# Side-chain mutations in a minibinder against RecO

Target, the DNA repair protein RecO from a Paracoccaceae bacterium: MDWQDTGFFLSAKPYGEHAAIASVMTKHHGKRSGMIWNAKSKKMASILTEGNQLSIVWRARLHELLGTFKVELEKQRTEIVFSGPIALNALNSICTLLDSLLPQFDPHRKLYTETVRLLDRINSTQNWLIDYLEWEILLLKEIGFGLDLEKCAVTNSEKNLAYISPKSGCAVSREGAGEWASKLFPLPQCMLSGKVKEQEEILDGLLITGHFLKKGFHPHSGLPKLPHSRLRLESSIRKKLPK

Starting design, a 94-residue minibinder: MKVIKLKLEEEKKIEEWEYNGLRLRVEVERLSESKIRFRASPLSPNAEVNIDLELPFEPEGVAYPLVEVPLKDLETGQSYILYVRVKVYNDNPI

Folding the sequences together gives this model.
């Protein structure tokens, strides 16, 4: 069987001398893997770069589950690589989180659309880090760890939302928290408003989203860990803060 | 992906979903603090689905088992995998 779609490049693993197994995020067919037989050519190596927008034709041969990609470049995003460590780390984090956390074949059209939007906004708007945080919130929802930030889980009120439960991901009002307040994450107001007063709020938000994203990486034994690219993003943002 | 929540006070949760034109009933039942029963069954004549699983998990305040639900549209022959995140609350610190 075959299909055609638009998508962006996530990763590739070498396969033999000349081929690679590529992972792509597609608009209509979800995250997909496929063989690229001439992956080491000069032209193909430049095309197979994180975040590049691709035209993708997928074909499966008889008795073959993986299939083959034919790809053409629709839009390159290589300028992000030269835009500093925060932008590069965000690009790497986006691609790694999608590649690691999304099941194959499961369509995620809203996540796809918002990821393309974010990729095009990296380092092209002044406050794109809030867009990145909002993207992680959407990713959590798409993988089943959605935060419930509309009302207090205790009082059902929409007022005075001050905390998030690290267990449930539900917002808690100041009144609803009571003595539990010390066991809850303080809710950065930028996660409700989309406005950032201080850049530390982004890191506070990423602490929360990171806590829940780890649950998607839970190994059979040991503690869940975020990928290195996501940790580098957090670290590079922290290094850039004044003080 | 679909999410079904089983709250601390609930012994059983039943939801009716539509996925790609296929209607199904999904049930989660608390068997113990460390085990649930997950069932999925058809609600429309075109839906082929039959899942009945017991899912063990380590006790904690909230658990997040992920279930794969194979579905088939009997009219088109199209197959799908519906991913279901089950949120199970074993305590409620808030």
């Amino acid at each position: 069987m075959d299909w055609q779609d638009t998508g962006f490049f996530l990763s590739a693993k070498p396969y033999g001398e000349h081929a690679a197994i590529a992972s792509v995020m597609t608009k209509h067919h979800g995250k997909r893997s496929g063989m690229i037989w001439n992956a080491k050519s000069k032209k193909m190596a430049s095309i197979l770069t994180e975040g590049n927008q691709l035209s993708i034709v997928w074909r499966a041969r008889l008795h073959e589950l993986l299939g083959t990609f034919k790809v053409e470049l629709e839009k390159q995003r290589t300028e992000i690589v030269f835009s500093g460590p925060i932008a590069l780390n965000a690009l790497n984090s986006i691609c790694t989180l999608l590649d690691s956390l999304l099941p194959q074949f499961d369509p995620h059209r809203k996540l796809y659309t918002e990821t393309v939007r974010l990729l095009d906004r990296i380092n092209s708007t002044q406050n794109w880090l809030i867009d990145y945080l909002e993207w992680e919130i959407l990713l959590l929802k798409e993988i089943g760890f959605g935060l419930d930030l509309e009302k207090c889980a205790v009082t059902n009120s929409e007022k005075n939302l001050a905390y998030i439960s690290p267990k449930s991901g539900c917002a808690v009002s100041r009144e609803g928290a009571g003595e539990w307040a010390s066991k809850l994450f303080p809710l950065p107001q930028c996660m409700l408003s989309g406005k950032v007063k201080e850049q530390e709020e982004i890191l506070d938000g990423l602490l929360i989203t990171g806590h829940f994203l780890k649950k998607g990486f839970h190994p059979h034994s040991g503690l869940p860990k975020l990928p290195h690219s996501r940790l580098r993003l957090e670290s590079s943002i922290r290094k850039k803060l004044p003080k | 992906m679909k999410v079904i929540k089983l709250k601390l006070e609930e012994e059983k949760k039943i939801e009716e979903w539509e996925y790609n034109g296929l209607r199904l009933r999904v049930e989660v039942e608390r068997l113990s603090e460390s085990k649930i029963r997950f069932r999925a069954s058809p609600l429309s004549p075109n839906a082929e689905v039959n899942i009945d699983l017991e899912l063990p998990f380590e006790p904690e305040g909230v658990a997040y088992p992920l279930v794969e639900v194979p579905l088939k549209d009997l009219e088109t022959g199209q197959s799908y995998i519906l991913y279901v995140r089950v949120k199970v609350y074993n305590d409620n610190p808030i």

The site centres on RecO I143, at the end of a helix, and the following loop through G144, F145 and D148. Around it lie the P103–D106 loop, helical K215 and a hydrophobic patch of V154, V172 and W180. The binder meets this surface with its first and seventh strands and several loops, and its K5 forms a salt bridge with RecO D148.

All structures and binding changes described here are computed, and none has been checked by measurement. Each design is made from, and compared with, the running best, initially the starting design.

## Design 1: V to H at position 3

Binder V3, in the first strand, rests against RecO G144. Histidine brings a large predicted loss, and the complex cannot be modelled reliably. Glycine leaves the target's backbone exposed, and a compact side chain probably fits there better than a ring.

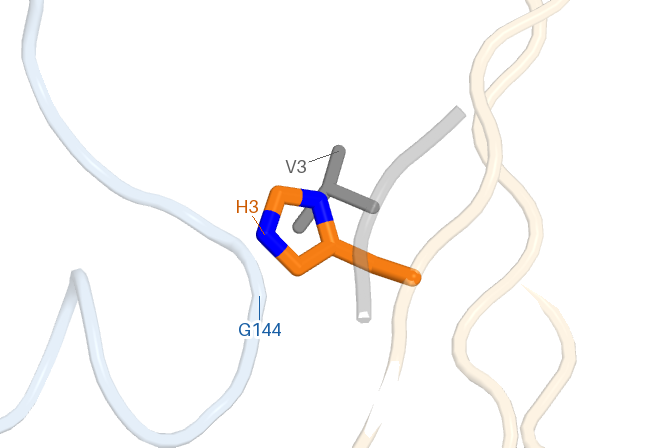
V to H at position 3 beside G144, with the old side chain gray, the new one orange and target residues blue. Only one of the repeated predictions is pictured each time, with dashes for its possible hydrogen bonds; only those that persist from model to model count as bonds in the text.

## Design 2: Y to D at position 64, R to L at position 85

Binder loop residue Y64 lies against RecO F145 and K215. Binder R85, in the seventh strand, hydrogen-bonds to the target's I143 backbone and covers G144 and F145. The double mutant scores far below the running best, with no dependable placement. Aspartate lacks the ring and leucine the hydrogen-bond donor, so either could be responsible.

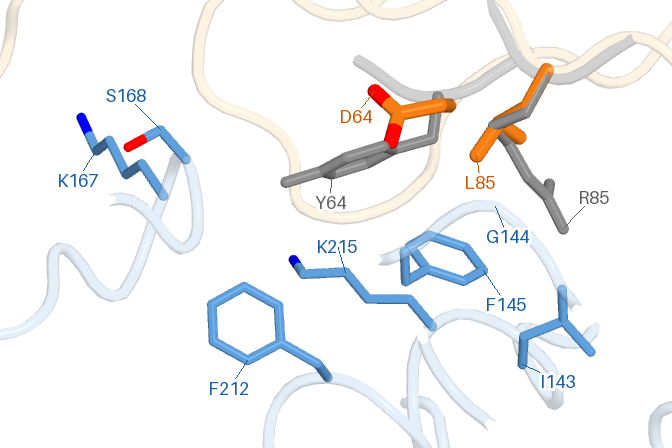
Y to D at position 64 and R to L at position 85, overlaid on the earlier pose near RecO I143, F145 and K215.

## Design 3: R to V at position 85, P to S at position 93

Binder R85 engages RecO I143 through F145, while loop residue P93 has no lasting target contact. The predicted effect is strongly negative, and the binding geometry is uncertain. Valine lacks arginine's reach and polar tip, although serine may also loosen the loop.

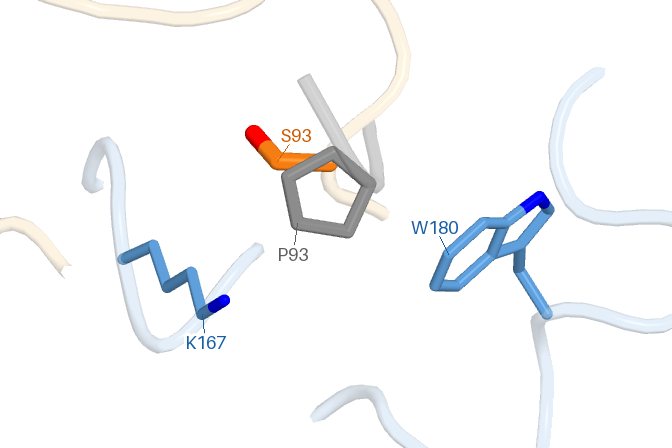
P to S at position 93, overlaid on the earlier pose near RecO K167 and W180.

## Design 4: M to Q at position 1

The binder's N-terminal methionine nestles against RecO P103 and I143. Glutamine is far inferior by the score and yields no trustworthy complex. The side chains are similar in length, which suggests that this nonpolar spot needs methionine's hydrophobicity.

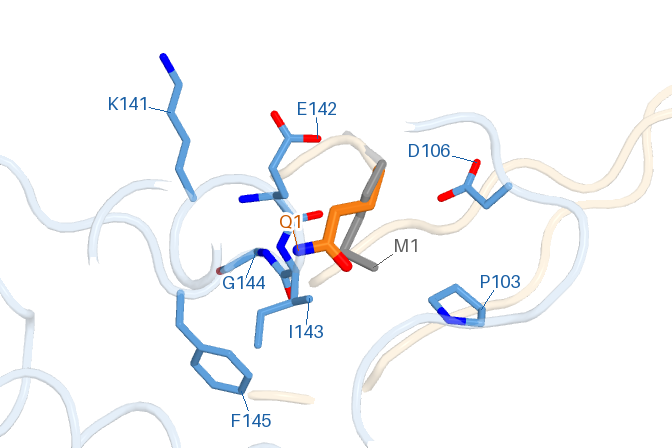
M to Q at position 1, overlaid on the earlier pose near RecO P103 and I143.

## Design 5: R to D at position 85

Here R85, the binder's link to the RecO I143 backbone, changes alone. A large predicted loss follows, with the binder's position unresolved. Aspartate is short and cannot donate a hydrogen bond, and its charge is probably unwelcome among backbone carbonyls.

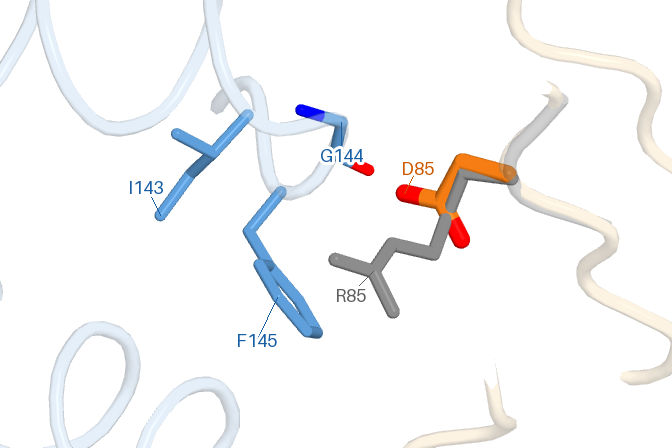
R to D at position 85, overlaid on the earlier pose near RecO I143, G144 and F145.

## Design 6: Y to M at position 64, R to F at position 85

Binder Y64 and R85 both touch RecO F145. This variant scores far below the running best and has no credible docked arrangement. Both replacements could offer F145 a hydrophobic surface, so that alone seems insufficient, though their effects cannot be separated.

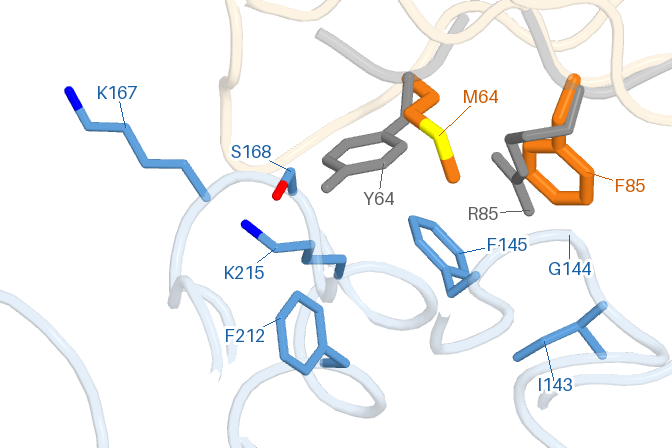
Y to M at position 64 and R to F at position 85, overlaid on the earlier pose around RecO F145.

## Design 7: V to Y at position 3, Y to I at position 83

Binder V3 meets RecO G144, and Y83, in the seventh strand, leans on the target's P103 and D106. The pair is far inferior by the score, and its contacts cannot be assigned reliably. A ring at position 3 may again cause crowding, or isoleucine may cover P103 less well than tyrosine.

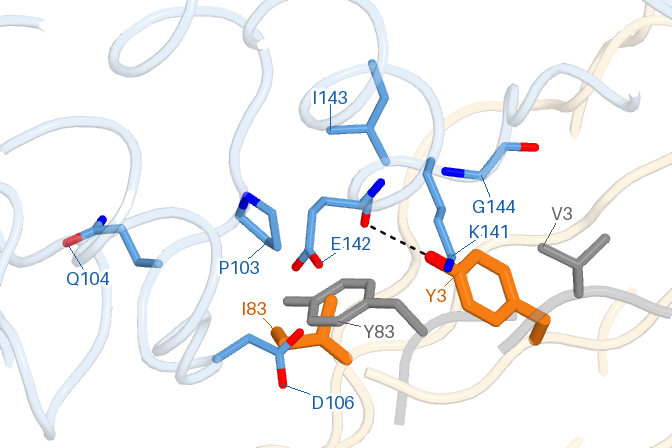
V to Y at position 3 and Y to I at position 83, near RecO G144, P103 and D106.

## Design 8: Y to F at position 64

This mutation removes only the hydroxyl from binder Y64, whose ring contacts RecO F145 and K215. The predicted effect is negative. Phenylalanine keeps both contacts, implying that the hydroxyl makes a polar contribution of its own.

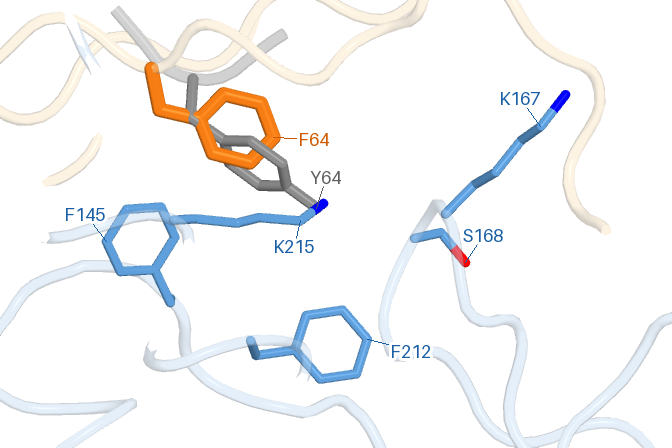
Y to F at position 64, near RecO F145, K167 and K215.

## Design 9: R to Y at position 85, I to W at position 94

Binder R85 sits on RecO I143 through F145, and the C-terminal I94 occupies the target's V154, V172 and W180 patch. Together the mutations give a large predicted loss and no well-defined complex. Tryptophan may overfill the patch, but losing arginine could suffice.

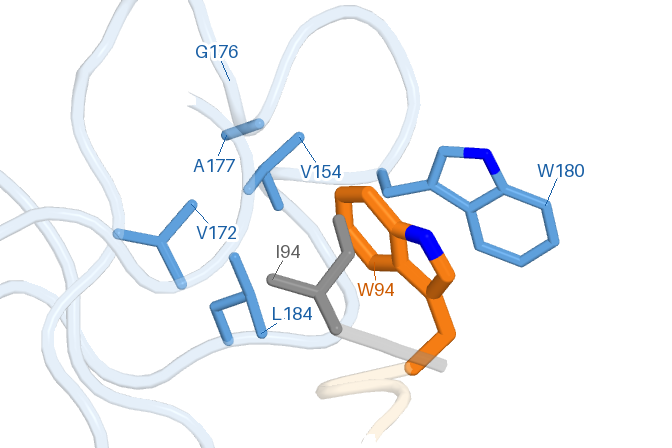
I to W at position 94, near RecO V154, V172 and W180.

## Design 10: K to R at position 87

Binder K87, in the seventh strand, only grazes RecO G144, F145 and G146. Arginine scores above the starting design and becomes the running best. It hydrogen-bonds to the backbone of RecO G146 and S168, although binder I94 loses contact with the target's W180. Since the charge is unchanged, the advantage probably comes from the broad guanidinium group, which can bridge separate loops.

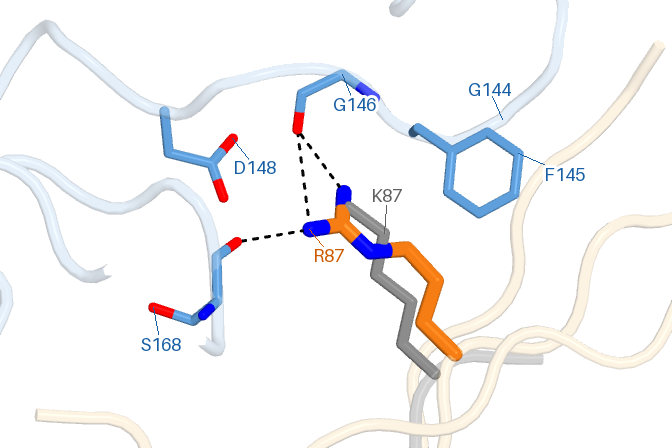
K to R at position 87, near RecO G146, D148 and S168.

## Design 11: Y to R at position 19, F to H at position 57

Binder Y19, in the second strand, brushes RecO D106 and P107, while loop residue F57 has no persistent target contact. The result is a predicted gain, and both mutations join R87 in the running best. R19 only skims P107 and H57 stays unengaged, but binder I94 regains RecO W180. The mutated residues' contacts do not explain the gain, and neither can be credited alone.

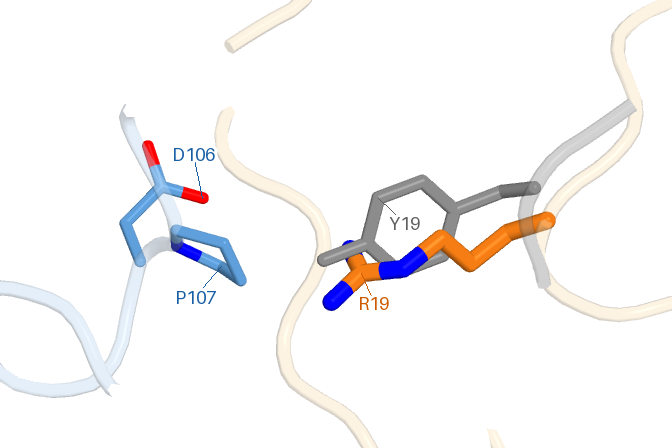
Y to R at position 19, near RecO D106 and P107.

## Design 12: L to W at position 8

Binder L8 lies in a loop without steady contact with RecO. The predicted effect is neutral, and the mutation is not kept. Tryptophan likewise finds no partner. A hydrogen bond from binder Y64 to the RecO K167 backbone, present in the running best, disappears without evident cost.

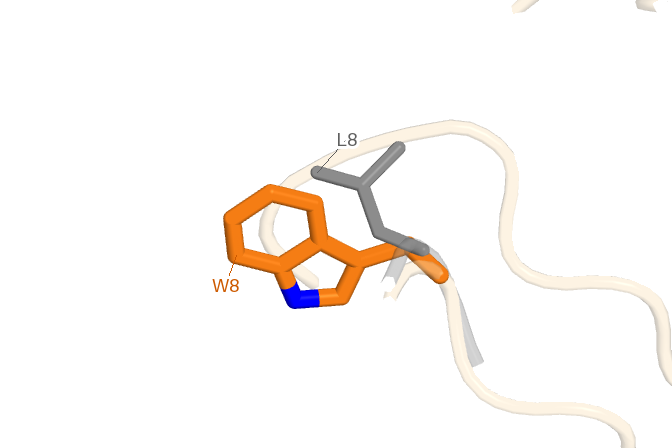
L to W at position 8, with no target residue close enough to draw.

## Design 13: Y to W at position 64, R to N at position 85

Binder Y64 now bonds to the RecO K167 backbone besides touching F145 and K215, while R85 still engages I143 through F145. The variant scores far below the running best. W64 retains the nonpolar contacts but loses the hydrogen bond. N85 keeps the I143 bond and the G144 contact but no longer reaches F145, and binder I94 leaves RecO W180. Preserving the I143 bond is apparently not enough, though the loss cannot be pinned on either mutation.

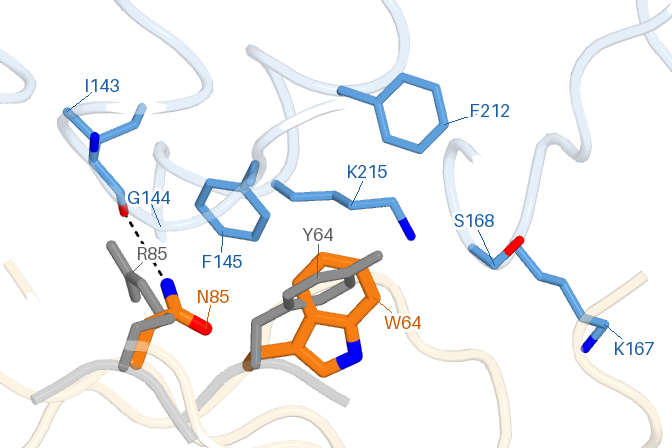
Y to W at position 64 and R to N at position 85, near RecO I143, F145, K167 and K215.

## Design 14: R to E at position 87

Binder R87 ties together the RecO backbone at G146 and S168. Reversing its charge produces a large predicted loss. Glutamate makes only glancing contact with S168, probably because it cannot donate to carbonyls and may be repelled by the target's nearby D148.

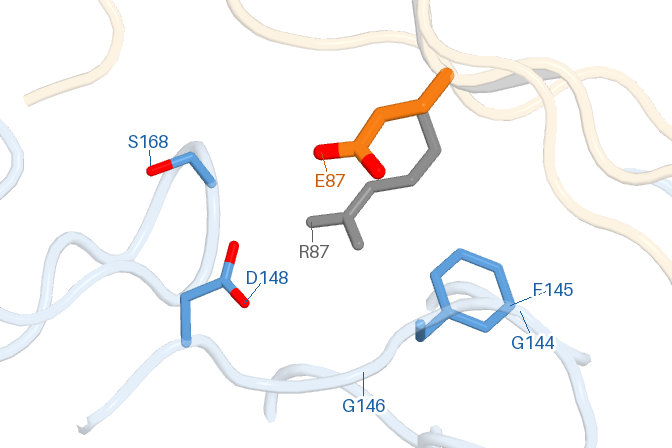
R to E at position 87, near RecO G146, D148 and S168.

## Design 15: V to A at position 62

Binder loop residue V62 rests on RecO K167 and S168 in the running best. Alanine is inferior by the score. It holds no stable contact, suggesting that a methyl group is too short to reach this target loop.

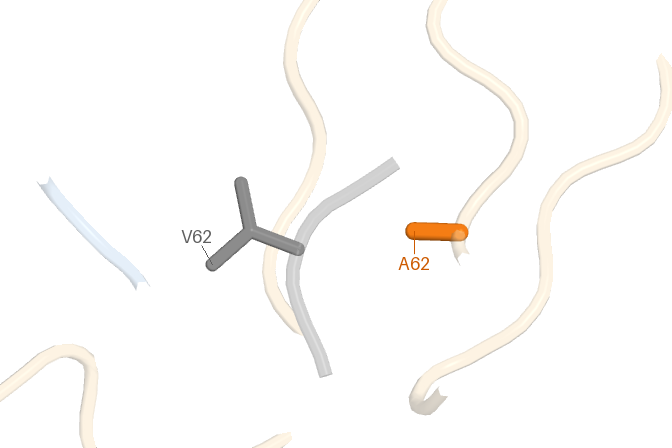
V to A at position 62, with the old binder overlaid on the new pose and no target residue close enough to draw.

## Design 16: R to H at position 19

Binder R19 lightly touches RecO P107. Histidine scores below the running best. It loses that touch, and the backbone hydrogen bond from binder N92 to RecO K167 also goes. Arginine's length or charge may help, but so faint a contact leaves the cause unclear.

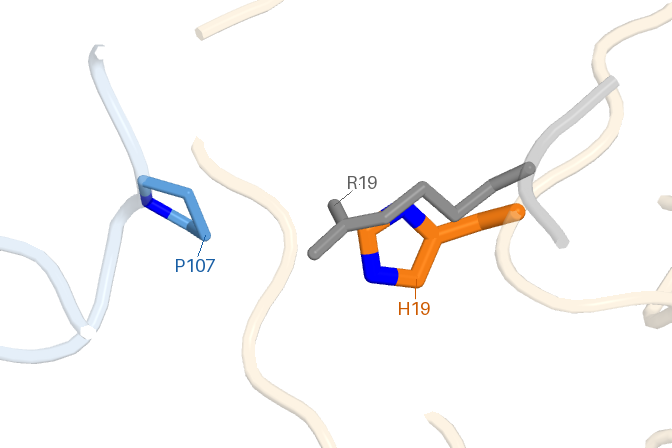
R to H at position 19, near RecO P107.

## The final design

The best overall is design 11, carrying K to R at position 87, Y to R at position 19 and F to H at position 57: MKVIKLKLEEEKKIEEWERNGLRLRVEVERLSESKIRFRASPLSPNAEVNIDLELPHEPEGVAYPLVEVPLKDLETGQSYILYVRVRVYNDNPI

It shows a large predicted gain over the start, with a confidently modelled interface. Binder M1 and Y83 add hydrogen bonds to RecO D106 and Q104, respectively. In the binder's tail, D91 forms a salt bridge with RecO K167, while the N92 and P93 backbone bonds to the target's S165–S168 stretch.

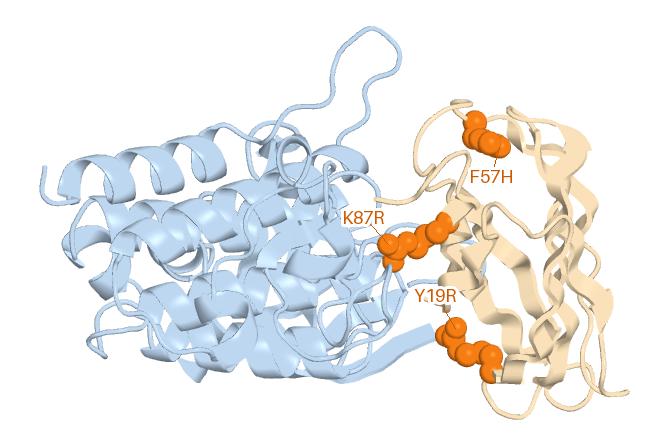
The final complex, with RecO pale blue, the binder pale orange and side chains that differ from the start as orange spheres.

## What RecO asks of a binder

The predictions favor arginines at binder positions 85 and 87, long hydrogen-bond donors that reach the RecO backbone at I143, G146 and S168. Around them, they favor hydrophobic methionine at position 1, compact valine at 3, valine over alanine at 62, and tyrosine with its hydroxyl at 64. At peripheral position 19, arginine is preferred to histidine. K5, Y83 and I94 also carry modelled contacts, but none was varied alone.

The predictions argue against acids at positions 85 and 87, rings at position 3 and a polar amide at position 1. Every design that replaces R85 shows a large predicted loss, while extra bulk at position 8, away from the interface, brings no predicted benefit.